Designing a minibinder against ribosomal protein eS17

Our target is small ribosomal subunit protein eS17 from Thermoplasma acidophilum.

Here is the target sequence: MGSIRPFNVKRTAEELADKFPNVFGDKFEENKKKLEKMMPDVSKRTINMIAGYITRYAVKKKEKAKREIEENSLN

And here is the starting design, a minibinder of 90 residues: HLSKKEQAELIRSLGKALSAVVRKADVSPDYEGLANDFADVSTRTQAGLRLAKGNKNLSPEIRAEDVQDPEIIIALADIAAEQMKELAAQ

Predicted structure:
Amino acid sequence: MGSIRPFNVKRTAEELADKFPNVFGDKFEENKKKLEKMMPDVSKRTINMIAGYITRYAVKKKEKAKREIEENSLN
Amino acid sequence: HLSKKEQAELIRSLGKALSAVVRKADVSPDYEGLANDFADVSTRTQAGLRLAKGNKNLSPEIRAEDVQDPEIIIALADIAAEQMKELAAQ
Repeated sequence: MGSIRPFNVKRTAEELADKFPNVFGDKFEENKKKLEKMMPDVSKRTINMIAGYITRYAVKKKEKAKREIEENSLN
Repeated sequence: HLSKKEQAELIRSLGKALSAVVRKADVSPDYEGLANDFADVSTRTQAGLRLAKGNKNLSPEIRAEDVQDPEIIIALADIAAEQMKELAAQ
């Protein structure tokens, strides 16, 4: 049983990544630093969780976009 | 009229306000109150952004680092407020 979090951290991270595609990328440490700047007193655990979800989501979006470009270019 | 240092300090204080409500959400079941608190952070950050620009017009084209930071605080607060409203409606 982990700590209680009222937020849906995954949903929050995905909404952020979608709203700011030019701010949050596929590099965990960069995403983490940006979140730390905006929320300086939030726990490291919470920051790491959000940053992790943002990073994984950004990687998935990048891979999906690459596949779509290749499909459009070839066929 | 704010200097760059005063703008940075204002944004930092609004980030601290956001952080405080996030921490309150860890221990409080008052989801309606939390939604209101997050909405208040959003409103205060929007007002602070207008003051930092010294204008009545907040252009979304401006992507300076200082401007992006307030926009992200606003978005986080709005996202969190919506989630708290959903929990309150259960």

Every structure we discuss is predicted, and every change in binding is computed from those structures rather than measured.

We begin with glutamine in place of Gly15 and leucine in place of Phe38. Gly15, on the binder's first helix, just grazes target Met38, Met39 and Pro40, while Phe38, on the second, rests against target Phe7. The calculation strongly disfavors this variant. Gln15 hydrogen-bonds to the backbone of target Lys37, but Leu38 finds no lasting partner. Crowding at position 15 or the lost aromatic contact could be responsible, and the starting sequence remains our working design.

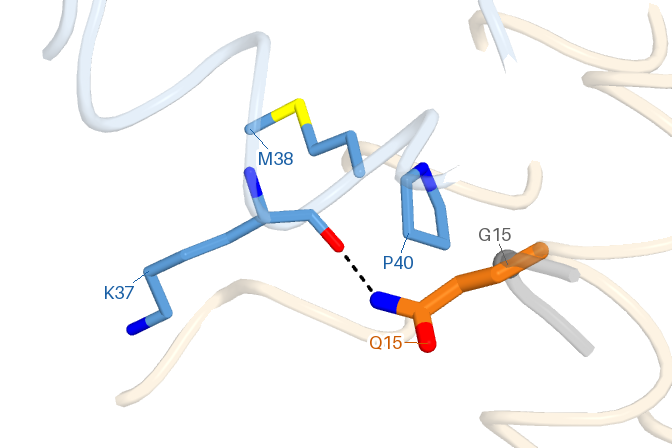
Glutamine in place of Gly15 beside target Lys37, Met38 and Pro40, with the old residue in gray, the new in orange and the target's in blue. Here and below, any dashes link polar atoms that lie close in one sampled model; only those that persist from model to model count as bonds in the text.

On the third helix, we try valine in place of Ile72 and tryptophan in place of Ile79. Ile72 sits among target Phe20, Val23, Phe24 and Met38, and Ile79 lies against target Thr12, Glu15 and Leu16. Predicted affinity decreases sharply. The binder can no longer be placed reliably, so we can only guess that valine underfills one site or tryptophan overfills the other.

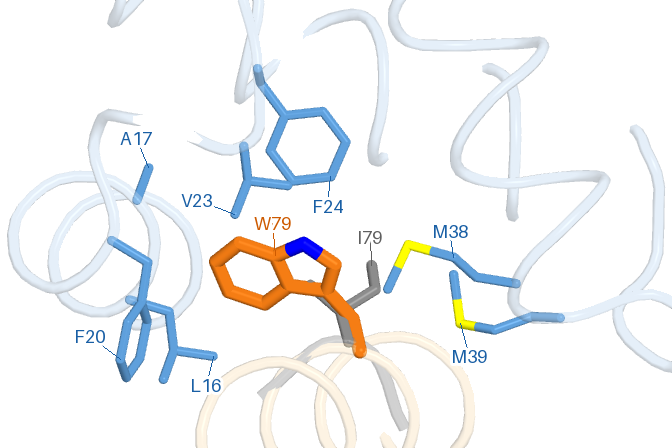
Tryptophan in place of Ile79, with the old binder overlaid on the new pose, near target Leu16, Phe20, Phe24 and Met38.

Now take isoleucine in place of Leu76, which touches target Leu16 and Met39, and histidine in place of Ile79, again beside target Thr12, Glu15 and Leu16. The predicted effect is neutral, and we keep neither. Ile76 retains both partners, while His79 meets target Arg11, Thr12 and Glu15 and hydrogen-bonds to the arginine's backbone. That partly polar neighborhood seems to accept a polar side chain.

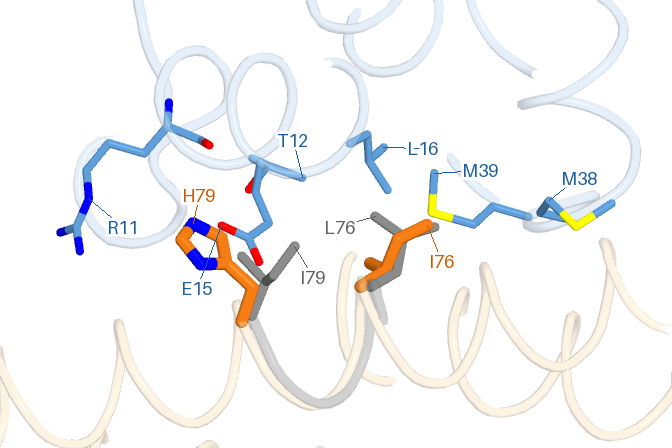
Histidine in place of Ile79 and isoleucine in place of Leu76, with target Arg11, Thr12, Glu15, Leu16 and Met39.

The next variant has lysine in place of Ala64, which has no steady contact with the target, and glutamine in place of Glu71, which leans on target Phe20. The modelled interface improves, and both substitutions enter the working design. Lys64 stays unengaged, Gln71 keeps the phenylalanine contact, and binder Asp69 gains a salt bridge to target Lys34. A neutral amide may suit an aromatic neighbor better than a carboxylate does, though this pair cannot tell us which change matters.

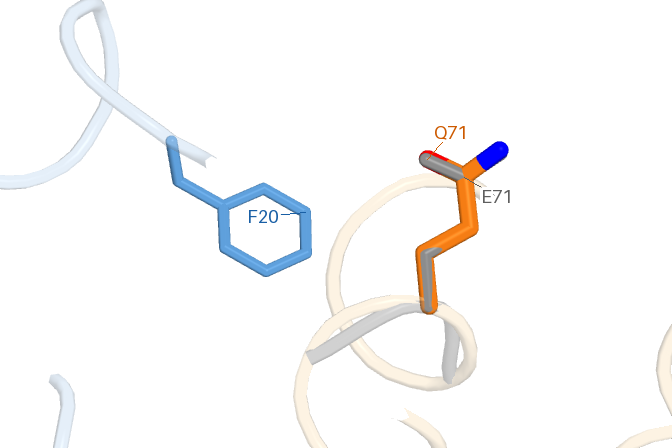
Glutamine in place of Glu71, next to target Phe20.

Back on the first helix, we put methionine in place of Leu18 and lysine in place of Ser19. Leu18 touches target Met39, and Ser19 sits against target Asp41, hydrogen-bonding to its backbone. The predicted effect is strongly negative. No dependable bound arrangement emerges. Perhaps a long lysine cannot reproduce serine's close fit, but the methionine could also be at fault.

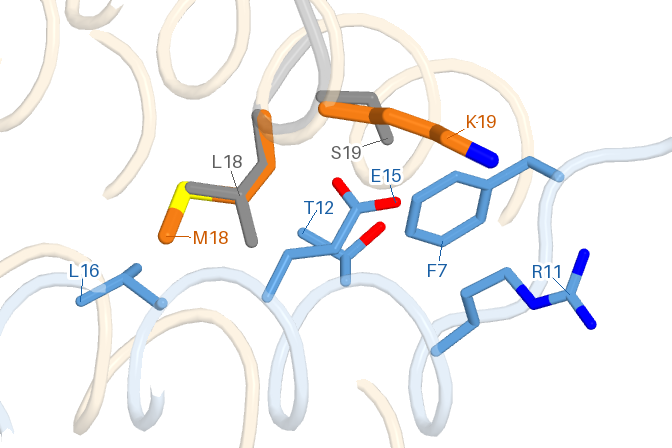
Lysine in place of Ser19 and methionine in place of Leu18, with the old binder overlaid on the new pose, near target Phe7, Arg11 and Glu15.

What about valine in place of both Tyr31 and Ile72? The tyrosine hydrogen-bonds to target Arg5, and the isoleucine now touches target Phe20, Phe24, Lys34 and Met38. The modelled interface deteriorates badly. Val31 loses the hydrogen bond and only brushes target Pro6, while Val72 keeps its hydrophobic partners but loses target Lys34. Both variants carrying Val72 fare poorly, which suggests that size matters here, although neither isolates it.

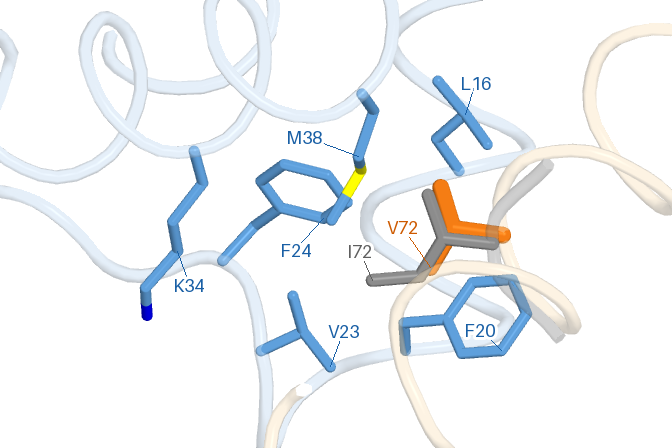
Valine in place of Ile72, among target Phe20, Phe24, Lys34 and Met38.

Next come methionine in place of Gln7 and alanine in place of Lys64, two positions without a steady target partner. Predicted affinity is essentially unchanged, so the working design stands. Neither new residue engages the target. Since Lys64 can apparently be undone at little cost, Gln71 is the likelier source of the earlier gain.

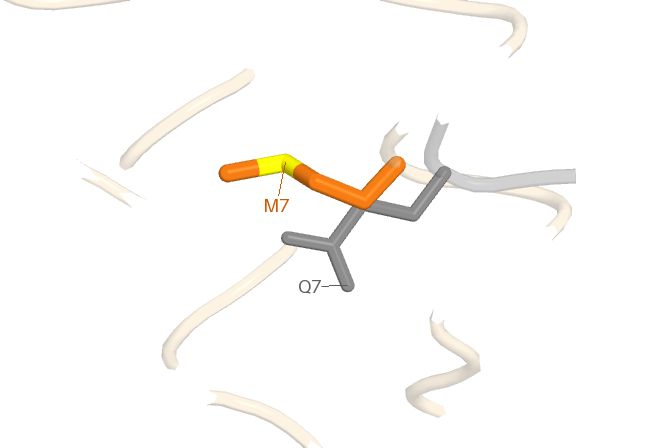
Methionine in place of Gln7, with no target residue near enough to draw.

Consider lysine in place of Glu61 and threonine in place of Ile62, on the third helix, where neither holds a contact with the target. This variant is favored by the calculation and becomes the working design. The new residues also stay clear of the target, and binder Glu65 even loses its salt bridge to target Lys37. The contacts do not explain this gain.

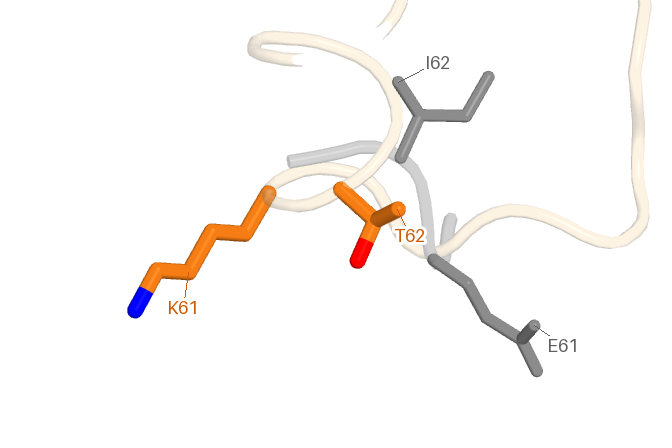
Lysine in place of Glu61 and threonine in place of Ile62, with the old binder overlaid on the new pose and no target residue in range.

We return to glutamine in place of Gly15, beside target Met38, Met39 and Pro40, this time with alanine in place of Asp69, which forms salt bridges to target Lys34 and Lys37. There is a large decrease in predicted affinity. Gln15 again reaches the backbone of target Lys37, but Ala69 touches only target Met38, and binder Ser19 and Arg23 lose their hydrogen bonds to the backbone of target Asp41. The missing charge and a displaced first helix are both plausible causes.

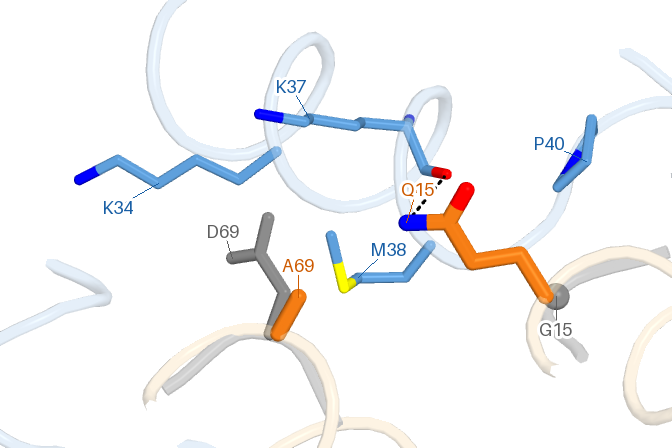
Glutamine in place of Gly15 and alanine in place of Asp69, with target Lys34, Lys37, Met38 and Pro40.

Another variant places tryptophan in place of Asp26 and glutamate in place of Gln83. Asp26 only skims target Arg5, whereas Gln83 hydrogen-bonds to target Thr12 and the backbone of target Asn8. The pair is heavily disfavored by the calculation, and the binder's position becomes uncertain. Glutamate lacks glutamine's hydrogen-bond donor, which may matter, as may the bulk of tryptophan.

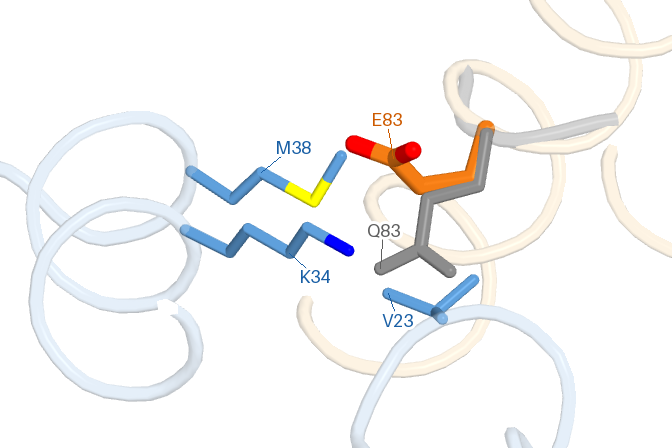
Glutamate in place of Gln83, with the old binder overlaid on the new pose, near target Val23, Lys34 and Met38.

Suppose we use leucine in place of Lys16, which lightly touches target Pro40 and Asp41, and tryptophan in place of Leu87, which rests on target Pro6. The predicted effect is negative, and large. We have no trustworthy complex to inspect, so losing a positive charge near the target's aspartate and crowding its proline remain conjectures.

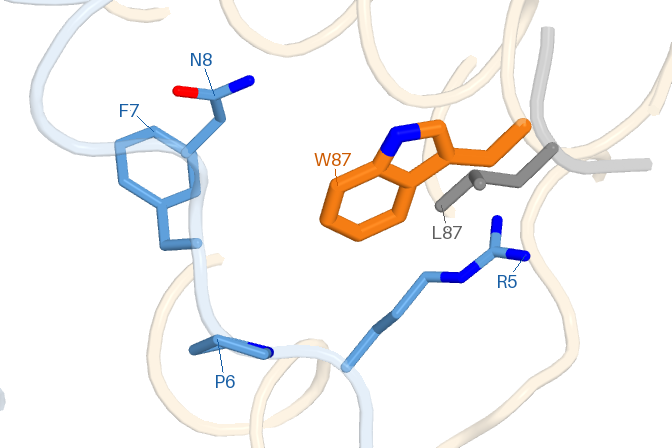
Tryptophan in place of Leu87, beside target Arg5, Pro6, Phe7 and Asn8.

Now we combine leucine in place of Gly15, at the edge of target Met38, Met39 and Pro40, with asparagine in place of Met84, which contacts target Pro6. The modelled interface deteriorates severely, leaving no convincing pose. Leucine may need more room than is available, and asparagine probably offers the proline a poorer nonpolar surface.

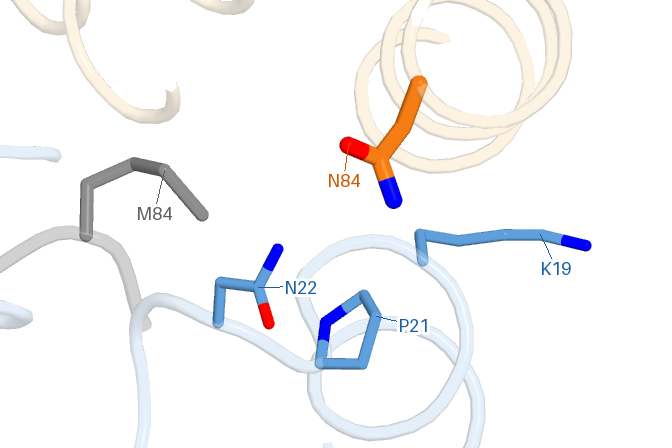
Asparagine in place of Met84, with the old binder overlaid on the new pose, near target Lys19, Pro21 and Asn22.

Facing that same stretch around target Met39, we try isoleucine in place of Gly15 and lysine in place of Leu18, which lies against that methionine. Predicted affinity decreases steeply, and again the binding geometry is unresolved. A branched residue in a tight space and a charge against a hydrophobic partner could each be costly.

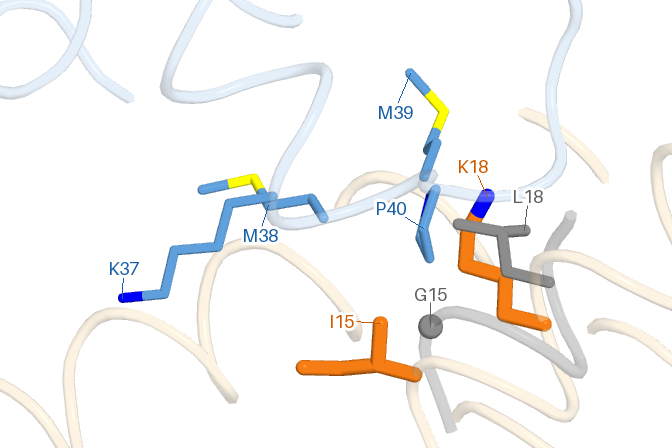
Isoleucine in place of Gly15 and lysine in place of Leu18, with target Lys37, Met38, Met39 and Pro40.

Then we have glutamate in place of Asp26, which skims target Arg5, and phenylalanine in place of Ala80, which touches target Phe7. Predicted affinity increases, and we carry both forward. Glu26 hydrogen-bonds to target Thr46 and makes a backbone-to-backbone hydrogen bond with target Ile4. Phe80 spans target Phe7, Thr12 and Met39. The longer acid seems to reach a new partner and the ring to fill spare space, but we cannot divide the credit.

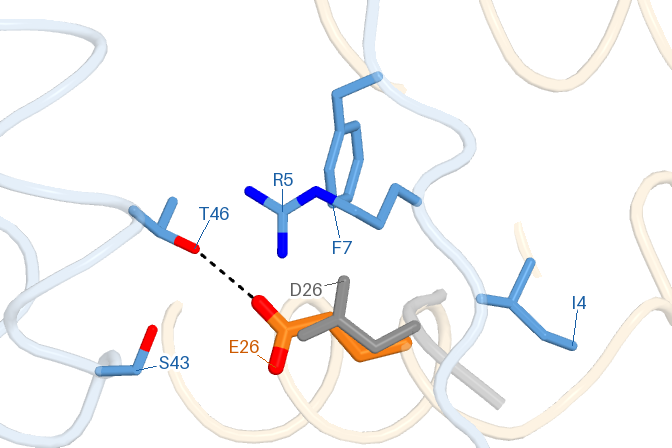
Glutamate in place of Asp26, with target Ile4, Arg5, Phe7, Ser43 and Thr46.

On this working design we test methionine in place of Val22, which contacts target Phe7 and Val42, and asparagine in place of Ile79, which contacts target Thr12 and Glu15. The calculation has no real preference, and neither is retained. Met22 adds target Met39, and Asn79 hydrogen-bonds to both of the isoleucine's partners. However, binder Leu18 loses target Met39 and binder Glu26 loses its backbone bond, so gains and losses may cancel.

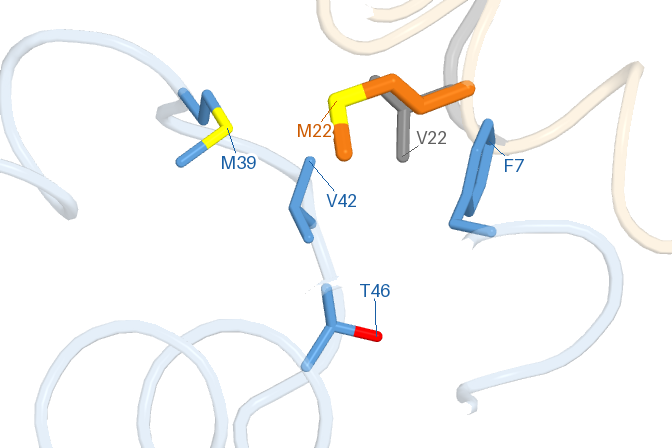
Methionine in place of Val22, among target Phe7, Met39, Val42 and Thr46.

We also pair methionine in place of Gln7, which has no regular target partner, with alanine in place of Gly15, which grazes target Met38, Met39 and Pro40. The predicted effect is negligible, and the working design stays as it is. Met7 remains unengaged, while Ala15 settles against target Met38 and Pro40. There appears to be room for a methyl group here.

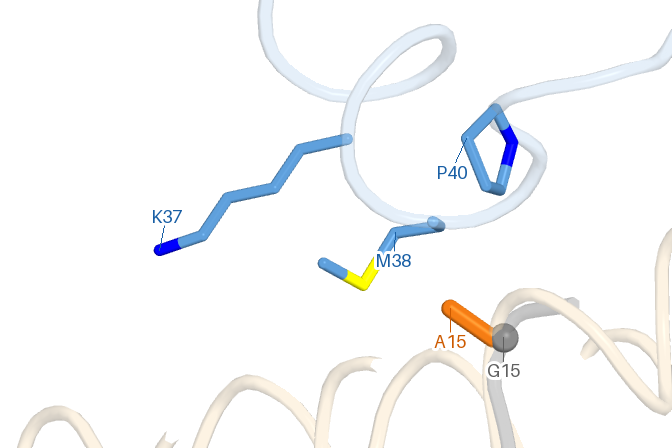
Alanine in place of Gly15, beside target Lys37, Met38 and Pro40.

That leaves us with the best design overall: HLSKKEQAELIRSLGKALSAVVRKAEVSPDYEGLANDFADVSTRTQAGLRLAKGNKNLSPKTRKEDVQDPQIIIALADIFAEQMKELAAQ

It differs from the start by Glu26, Lys61, Thr62, Lys64, Gln71 and Phe80. The calculation favors it over the starting design by a wide margin, and its interface is predicted with confidence.

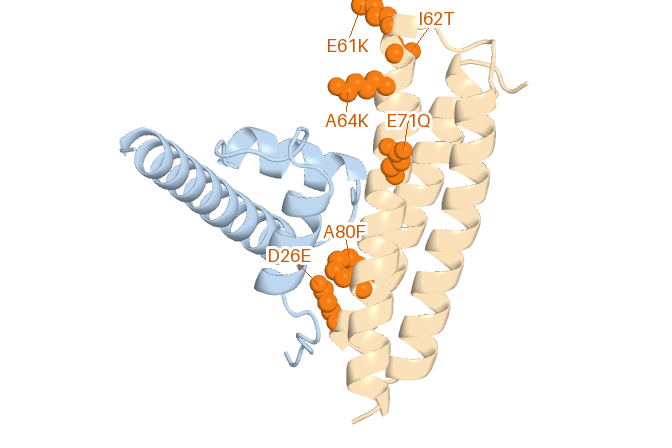
The whole final complex, with the target in pale blue, the binder in pale orange and the side chains that differ from the start as orange spheres.

So what does this target want? The predictions favor a hydrophobic center, with binder Leu18, Val22, Phe38, Leu76 and Phe80 covering target Phe7, Leu16, Met39 and Val42, and binder Ile72 against target Phe20, Val23 and Met38. Around it they favor well-matched polar residues: Asp69 between target Lys34 and Lys37, Gln83 at target Asn8 and Thr12, Ser19 and Arg23 at the backbone of target Asp41, Glu26 reaching target Thr46, and probably a neutral Gln71 beside target Phe20. Binder position 79 seems more forgiving, accepting isoleucine, histidine or asparagine.

The predictions also favor keeping binder position 15 as small as glycine or alanine. They argue against shortening the binder's Ile72 or Phe38, removing the charge of Asp69, adding charge at 18, 19 or 83, and placing tryptophan at 26, 79 or 87. Each of those warnings comes from paired substitutions, so the recurring patterns at positions 15 and 72 deserve the most weight.